# Editing a minibinder against a colicin D immunity protein domain

A lone cysteine sits in a loop of the target, with aspartates close by on either side. It marks a site where a strongly acidic helix runs into a small patch of leucine and valine. The target is a colicin D immunity protein domain-containing protein from Actinomycetota, and the design is an 89-residue minibinder.

Target sequence: MGKQWWSSWVLAVTPYGVLLRLLIDGRISGEEFEVVFLPLYKKDSTQWSPEIFDVLDGLFADVDDFCSDPDLLIKVGGIDELELRRRATLAFERLSALAG

Starting design: MSERSRRRIKKHLRQLRQILKELKNDPKDEELKKAFLKLTEKISNFLDYPFLEGYNNDPKKISAEDLEEIFEKVLKEVEKEEEEEEEEQ

Modelled complex:
């Protein structure tokens, strides 16, 4: 059961935390993260606190900026997988602090 | 749709328009066509609309004229979304 008084946001953010962990650890690629994250976030109707919303919506913008093809990245701008992983690490740390 | 999502769609639209402008000067540039197709795919995911359906998605084969048709479809769907939001307000 865990500690229920702090766990309401932890349970709600757990799918994002799991995805972020997989990306950070190299278990999935930036493309695999994108494919799962975008529909998850788009269909999420949770009314988040402003602080959690800011992290998730910022992560959405980072994923939208992500481009896995380096030749295409030069043309359109954006971020590569290494930078996406760095931003995912920051998002994971922020969500952990806000939910804990 | 959130304000941040609307800003992302508008950013992608500006990039598409710039690519079409550049293609007028170099209609066979495969890298420009590849960039156009990727950005269109991003907008398709935002709007759940299959803008590329019925077109050859190969940068070597799709024409600049096909890309202009796709862009017109994208603009039409974005305007449709804006009209629906105004009616809700």
């Amino acid at each position: 059961m865990g500690k229920q008084w702090w766990s309401s946001w932890v349970l709600a953010v757990t799918p994002y935390g799991v995805l972020l962990r997989l990306l950070i650890d190299g278990r999935i690629s930036g493309e695999e993260f994108e494919v799962v994250f975008l529909p998850l976030y788009k269909k999420d109707s949770t009314q988040w606190s402003p602080e959690i919303f800011d992290v998730l919506d910022g992560l959405f913008a980072d994923v939208d900026d992500f481009c896995s093809d380096p030749d295409l990245l030069i043309k359109v701008g954006g971020i590569d997988e290494l930078e996406l992983r760095r931003r995912a690490t920051l998002a994971f740390e922020r969500l952990s602090a806000l939910a804990g | 749709m959130s304000e941040r999502s609307r800003r992302r769609i508008k950013k992608h639209l500006r990039q598409l328009r710039q690519i079409l402008k550049e293609l007028k000067n170099d209609p066979k540039d495969e890298e420009l066509k590849k960039a156009f197709l990727k950005l269109t795919e991003k907008i398709s995911n935002f709007l759940d609309y299959p803008f590329l359906e019925g077109y050859n998605n190969d940068p070597k084969k799709i024409s600049a004229e096909d890309l202009e048709e796709i862009f017109e479809k994208v603009l039409k769907e974005v305007e449709k979304e804006e009209e629906e939001e105004e009616e809700e307000q």

Nothing here is measured at the bench: structures and binding effects alike come from computation. Each trial edits the baseline, meaning the best design so far, and is compared with it. The first baseline is the starting design, which the model cannot place reliably on the target.

## Trial 1: R to K at position 8

What happens when one positive side chain replaces another in the binder's first helix?

Result: Predicted affinity is much higher, and this becomes the baseline. A defined complex emerges, with binder K8 resting against target A61 and forming a salt bridge to D65. The charge is unchanged, so lysine's compact tip may simply fit better than arginine's broad one.

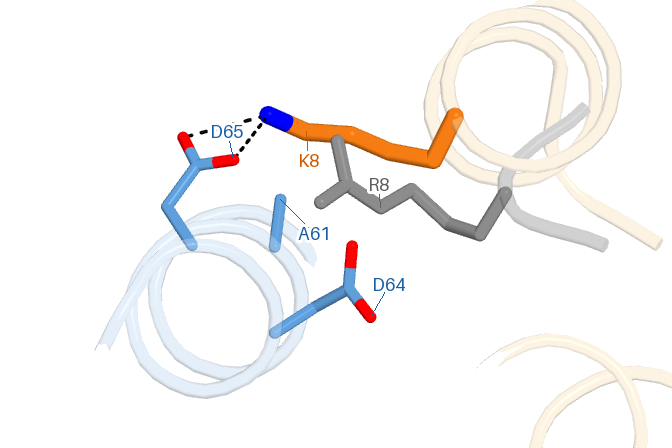
R to K at position 8, with the old side chain gray, the new one orange, and target A61, D64 and D65 blue. Dashes in these pictures mark polar contacts in a single prediction; the description keeps to bonds found in a majority of the models.

## Trial 2: H to K at position 12

How does a lysine fare one turn further along?

Result: Predicted affinity decreases, so the baseline stays. Binder H12 both hydrogen-bonds to target D64 and lies against it, whereas lysine makes a salt bridge. Although binder K42 gains contacts with target E34 and D64, the ring's fit seems to be worth more.

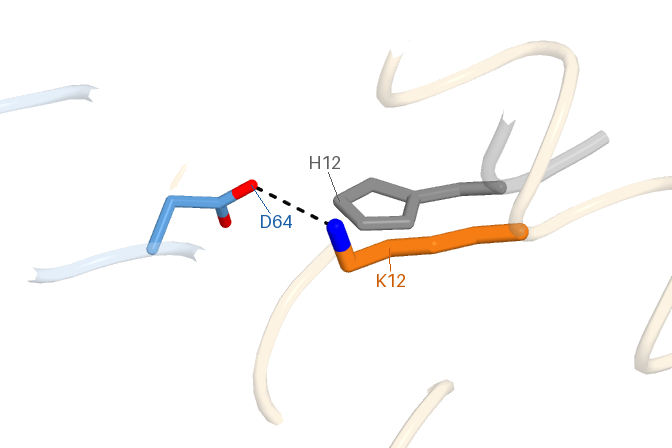
H to K at position 12, beside target D64.

## Trial 3: K to R at position 42

What does arginine do in place of this second-helix lysine?

Result: Predicted affinity is about the same, and the edit is not kept. Lysine hydrogen-bonds to the target backbone at D64, and arginine also reaches it at D65, V76 and G77. Losses elsewhere may offset this, as binder S2 and R4 give up contacts around target D54 and D57.

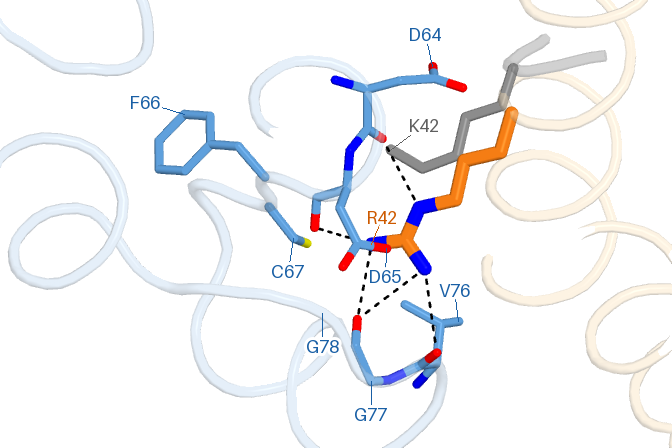
K to R at position 42, with target residues including D64, D65, V76 and G77.

## Trial 4: Q to L at position 15, K to S at position 34

What follows from editing both helices at once?

Result: Predicted affinity is far lower, with no dependable binding geometry. In the baseline, binder Q15 hydrogen-bonds to the backbone of target V76, while binder K34 pairs with target D69 and touches L72. Either loss could be responsible.

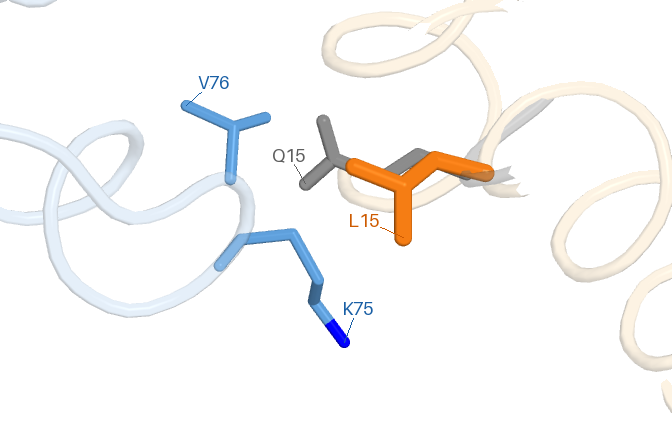
Q to L at position 15, overlaid on the baseline pose near target K75 and V76.

## Trial 5: K to E at position 8

Does reversing this charge matter?

Result: Predicted affinity decreases sharply, and the binder's placement becomes uncertain. Glutamate cannot reproduce lysine's salt bridge to target D65 and is probably repelled by the acidic helix.

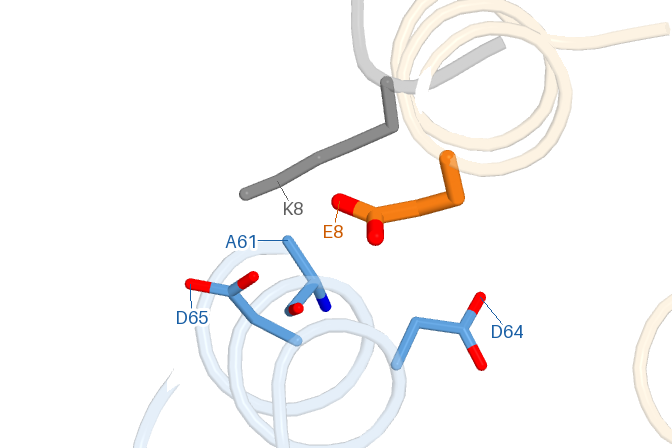
K to E at position 8, beside target A61, D64 and D65.

## Trial 6: K to R at positions 8 and 34

How do two arginines compare with two lysines?

Result: Predicted affinity is much lower. The lysines pair with target D65 and D69, but the variant yields no reliable complex. Restoring the starting arginine at position 8 may be enough to explain this, leaving the other edit's effect unknown.

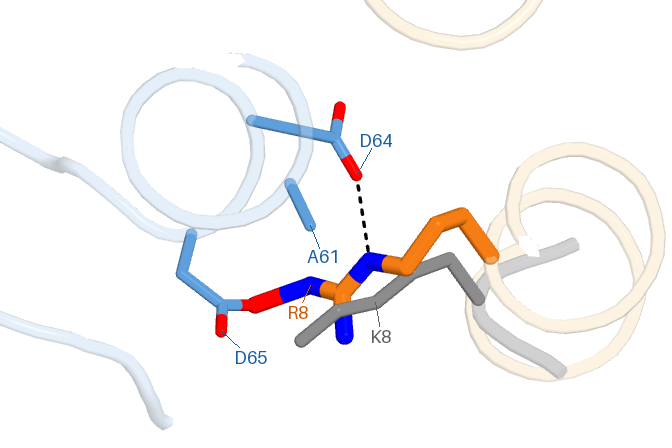
K to R at position 8, near target A61, D64 and D65.

## Trial 7: K to R at position 8, N to R at position 45

What if the second arginine goes late in the second helix?

Result: There is a large decrease in predicted affinity, and the model cannot settle the binder. Binder N45 only grazes target L38 and K42, so losing the fit of binder K8 is a plausible cause, though the edits are not separated.

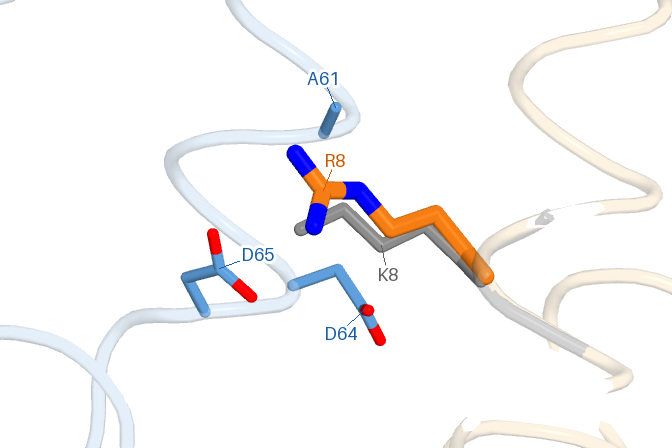
K to R at position 8, superimposed on the baseline pose by target A61, D64 and D65.

## Trial 8: E to A at position 22

What comes of trimming this first-helix glutamate?

Result: Predicted affinity is far lower, with no trustworthy pose. Binder E22 makes only glancing contact with target K75. Longer-range charge attraction may contribute, but the contacts do not explain so large an effect.

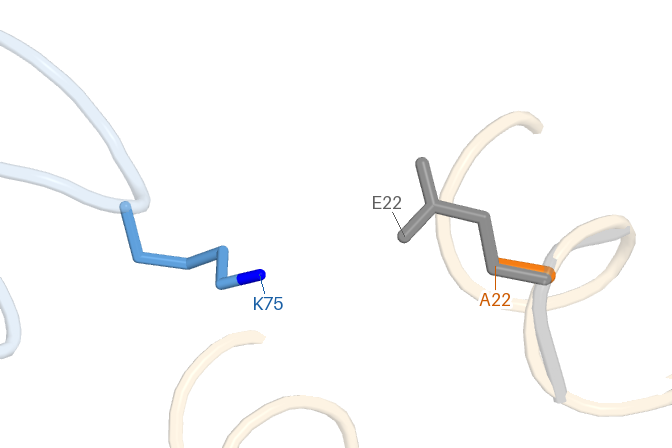
E to A at position 22, overlaid on the baseline pose near target K75.

## Trial 9: A to Q at position 35

How does a longer, polar side chain do in this part of the second helix?

Result: Predicted affinity decreases. Alanine just brushes target L72, K75 and V76, and glutamine presses against them. Meanwhile binder R4 loses its salt bridges to target D54 and D57, suggesting that the added bulk shifts the binder.

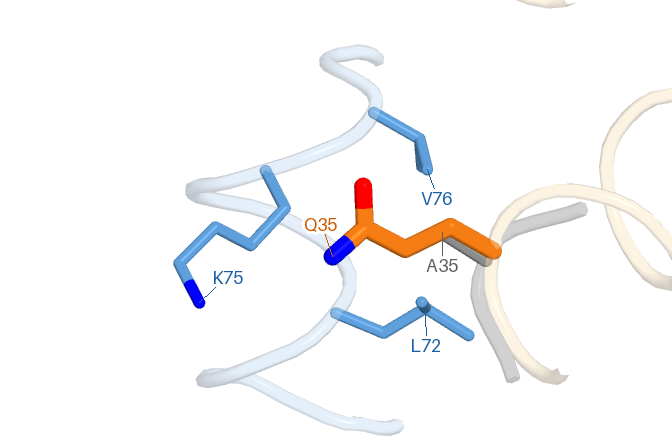
A to Q at position 35, facing target L72, K75 and V76.

## Trial 10: K to H at position 8

What does histidine do in lysine's place?

Result: Predicted affinity decreases greatly, and the complex is no longer well defined. Shorter and mostly neutral, histidine is unlikely to maintain the salt bridge to target D65.

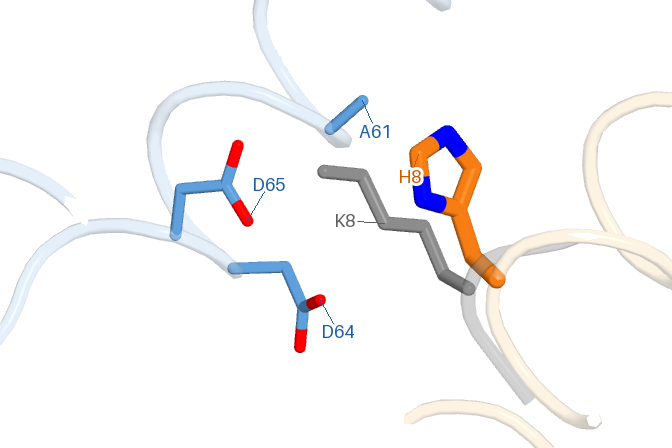
K to H at position 8, laid over the baseline pose beside target A61, D64 and D65.

## Trial 11: E to K at position 22, L to F at position 39

How does a charge reversal combine with a larger hydrophobic residue?

Result: Predicted affinity is much lower, and no clear docking emerges. The new lysine may repel target K75, and phenylalanine may crowd target V76, where binder L39 normally rests. Their effects cannot be told apart.

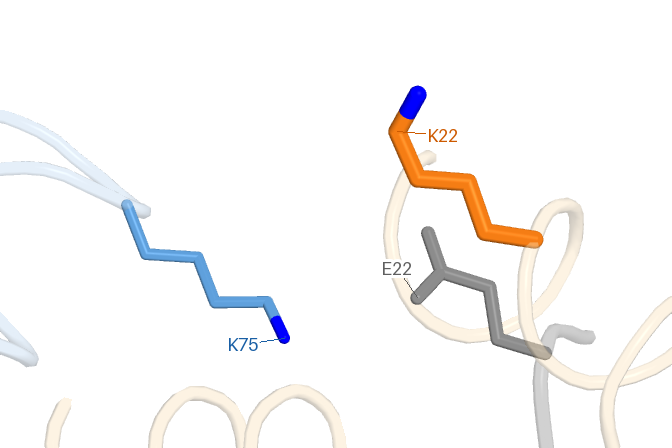
E to K at position 22, beside target K75.

## Trial 12: Q to Y at position 15

What happens with an aromatic side chain that can also hydrogen-bond?

Result: Predicted affinity decreases steeply, leaving the pose in doubt. Glutamine's amide bonds to the backbone of target V76, and tyrosine's rigid ring probably cannot put its hydroxyl in the same spot.

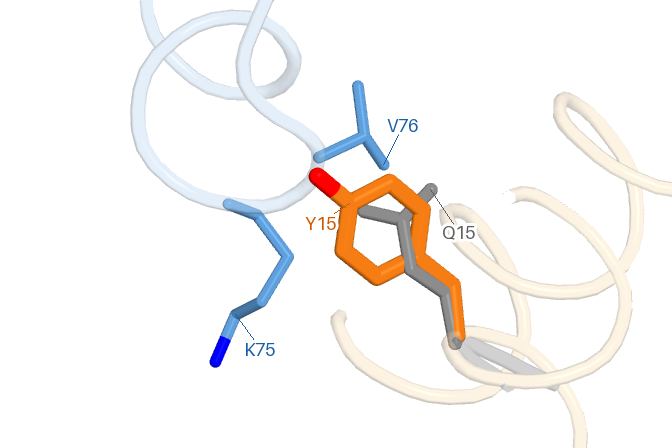
Q to Y at position 15, superimposed on the baseline pose near target K75 and V76.

## Trial 13: K to R at position 8, F to R at position 46

What if arginines replace both a lysine and a second-helix phenylalanine?

Result: Predicted affinity is far lower, without a credible placement. Binder F46 lies against target F60 and D64, and arginine may suit F60 poorly. However, every design carrying R8 lacks a reliable pose, so position 46 cannot be singled out.

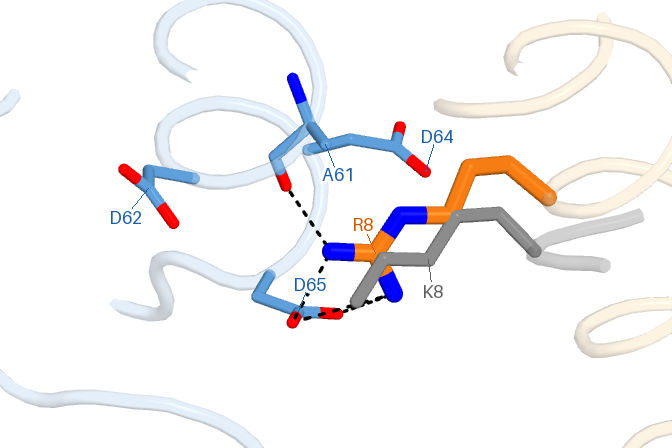
K to R at position 8, with target A61, D62, D64 and D65.

## Trial 14: E to L at position 31

How does leucine compare with glutamate early in the second helix?

Result: Predicted affinity increases greatly, giving a new baseline. Glutamate has no consistent partner, while leucine sits against target D71. Removing a negative charge near that aspartate plausibly relieves repulsion.

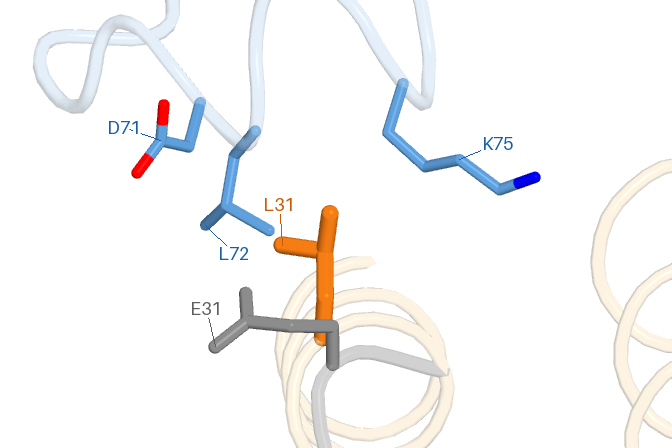
E to L at position 31, near target D71, L72 and K75.

## Trial 15: A to Y at position 35

What does a ring do in place of this methyl group?

Result: Predicted affinity is much lower. Tyrosine leans on target V76, which alanine only skims, but binder Q15 and L39 lose their hold on that valine. Binder E22 also loses the salt bridge it makes to target K75 in this baseline. The ring appears to displace its neighbours.

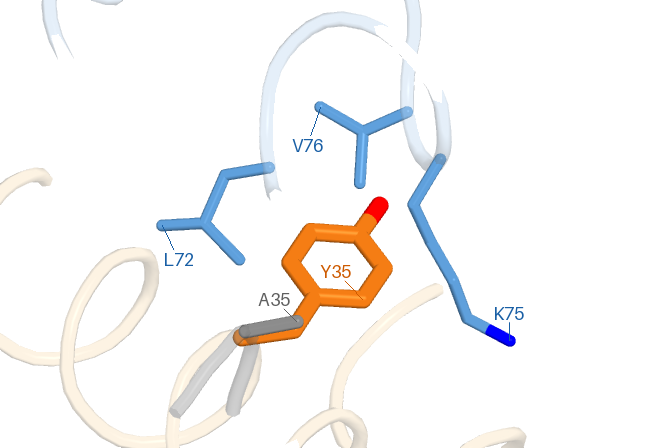
A to Y at position 35, facing target L72, K75 and V76.

## Trial 16: K to H at position 38, F to I at position 46

What happens when the second helix gains one ring and loses another?

Result: Predicted affinity increases, and both edits join the baseline. Binder H38 keeps lysine's contact with target L72 and adds C67, the lone cysteine. Binder I46 stays on target F60 but leaves D64. Elsewhere, binder K11 gains a salt bridge to target D65, and binder K42 bonds to target E34 and the V63 backbone. Neither edit can take the credit alone.

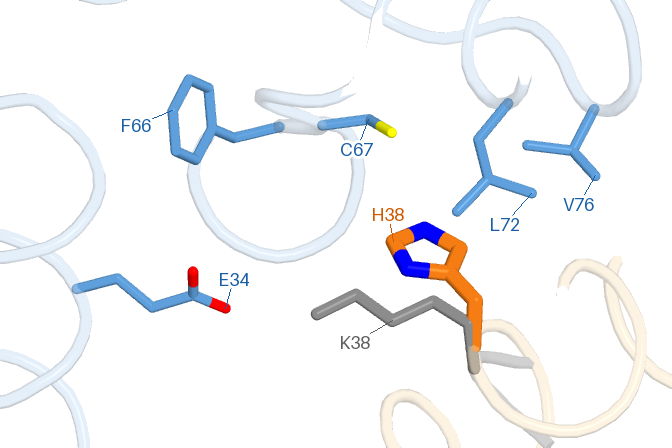
K to H at position 38, among target E34, F66, C67, L72 and V76.

## Trial 17: Q to L at position 15

How does this edit fare on its own?

Result: Predicted affinity decreases sharply. Leucine's side chain cannot hydrogen-bond to the backbone of target V76 and hardly meets that residue. Binder R4 and K11 also lose salt bridges to target D54 and D65, suggesting that glutamine helps align the whole first helix.

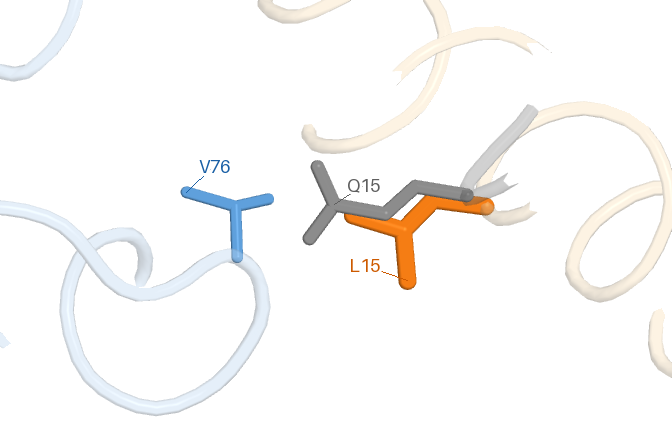
Q to L at position 15, beside target V76.

## Trial 18: L to A at position 31

Does side-chain size matter here?

Result: Predicted affinity is essentially unchanged, and leucine stays. Alanine gives up the contact with target D71 and only brushes K75. The earlier gain therefore probably comes from removing glutamate, with leucine's packing adding little.

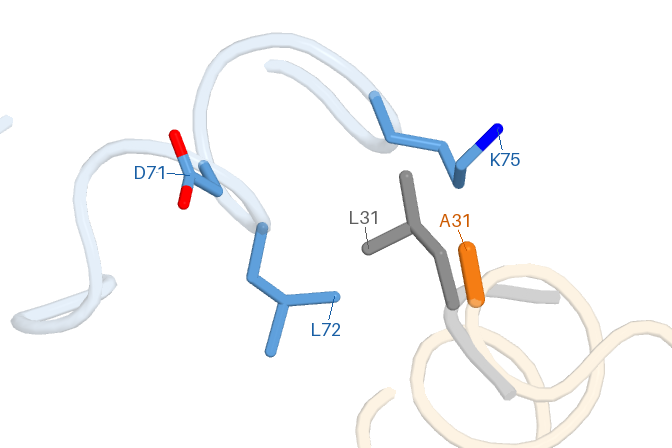
L to A at position 31, near target D71, L72 and K75.

## Trial 19: A to W at position 35

What does tryptophan do opposite the target's leucine and valine patch?

Result: Predicted affinity is lower, so alanine remains. Tryptophan makes fuller contact with target L72 and K75, but binder K11, Q15 and E22 lose their polar links to target D65, V76 and K75, respectively. Bulk here again seems to cost more than it adds.

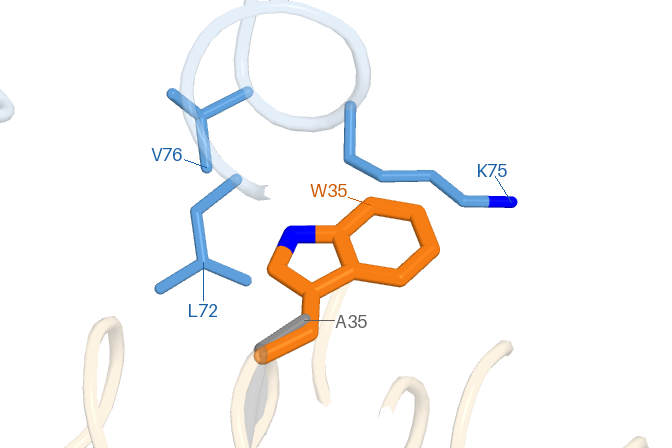
A to W at position 35, facing target L72, K75 and V76.

## The resulting design

The best design is the one from trial 16, with far higher predicted affinity than the start and a confidently modelled interface. It carries R to K at position 8, E to L at position 31, K to H at position 38 and F to I at position 46.

Final sequence: MSERSRRKIKKHLRQLRQILKELKNDPKDELLKKAFLHLTEKISNILDYPFLEGYNNDPKKISAEDLEEIFEKVLKEVEKEEEEEEEEQ

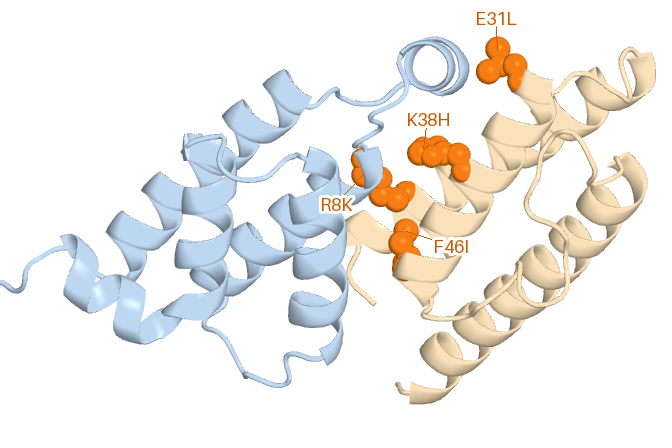
The final complex, with the target pale blue, the binder pale orange and the edited side chains as orange spheres.

## What this target wants from a binder

Along the target's acidic helix, the predictions favor positive and polar side chains of particular shapes. Binder R4 pairs with target D54 and D57, binder K8 and K11 with target D65, and binder H12 with target D64. Lysine is preferred at position 8, yet histidine beats it at 12. At binder position 42, either lysine or arginine can bond to the target backbone.

Around the cysteine loop and the following helix, the favored binder has Q15 bonding to the backbone of target V76, with L39 against the same residue. Binder E22 and K34 complement the charges of target K75 and D69. Binder H38 and I46, favored as a pair, cover target C67 and F60.

The predictions also favor an uncharged residue at binder position 31 and a small one at 35. They argue against arginine, histidine or glutamate at 8, leucine or tyrosine at 15, removing the acid at 22, and bulk that gains a local contact while breaking polar links elsewhere.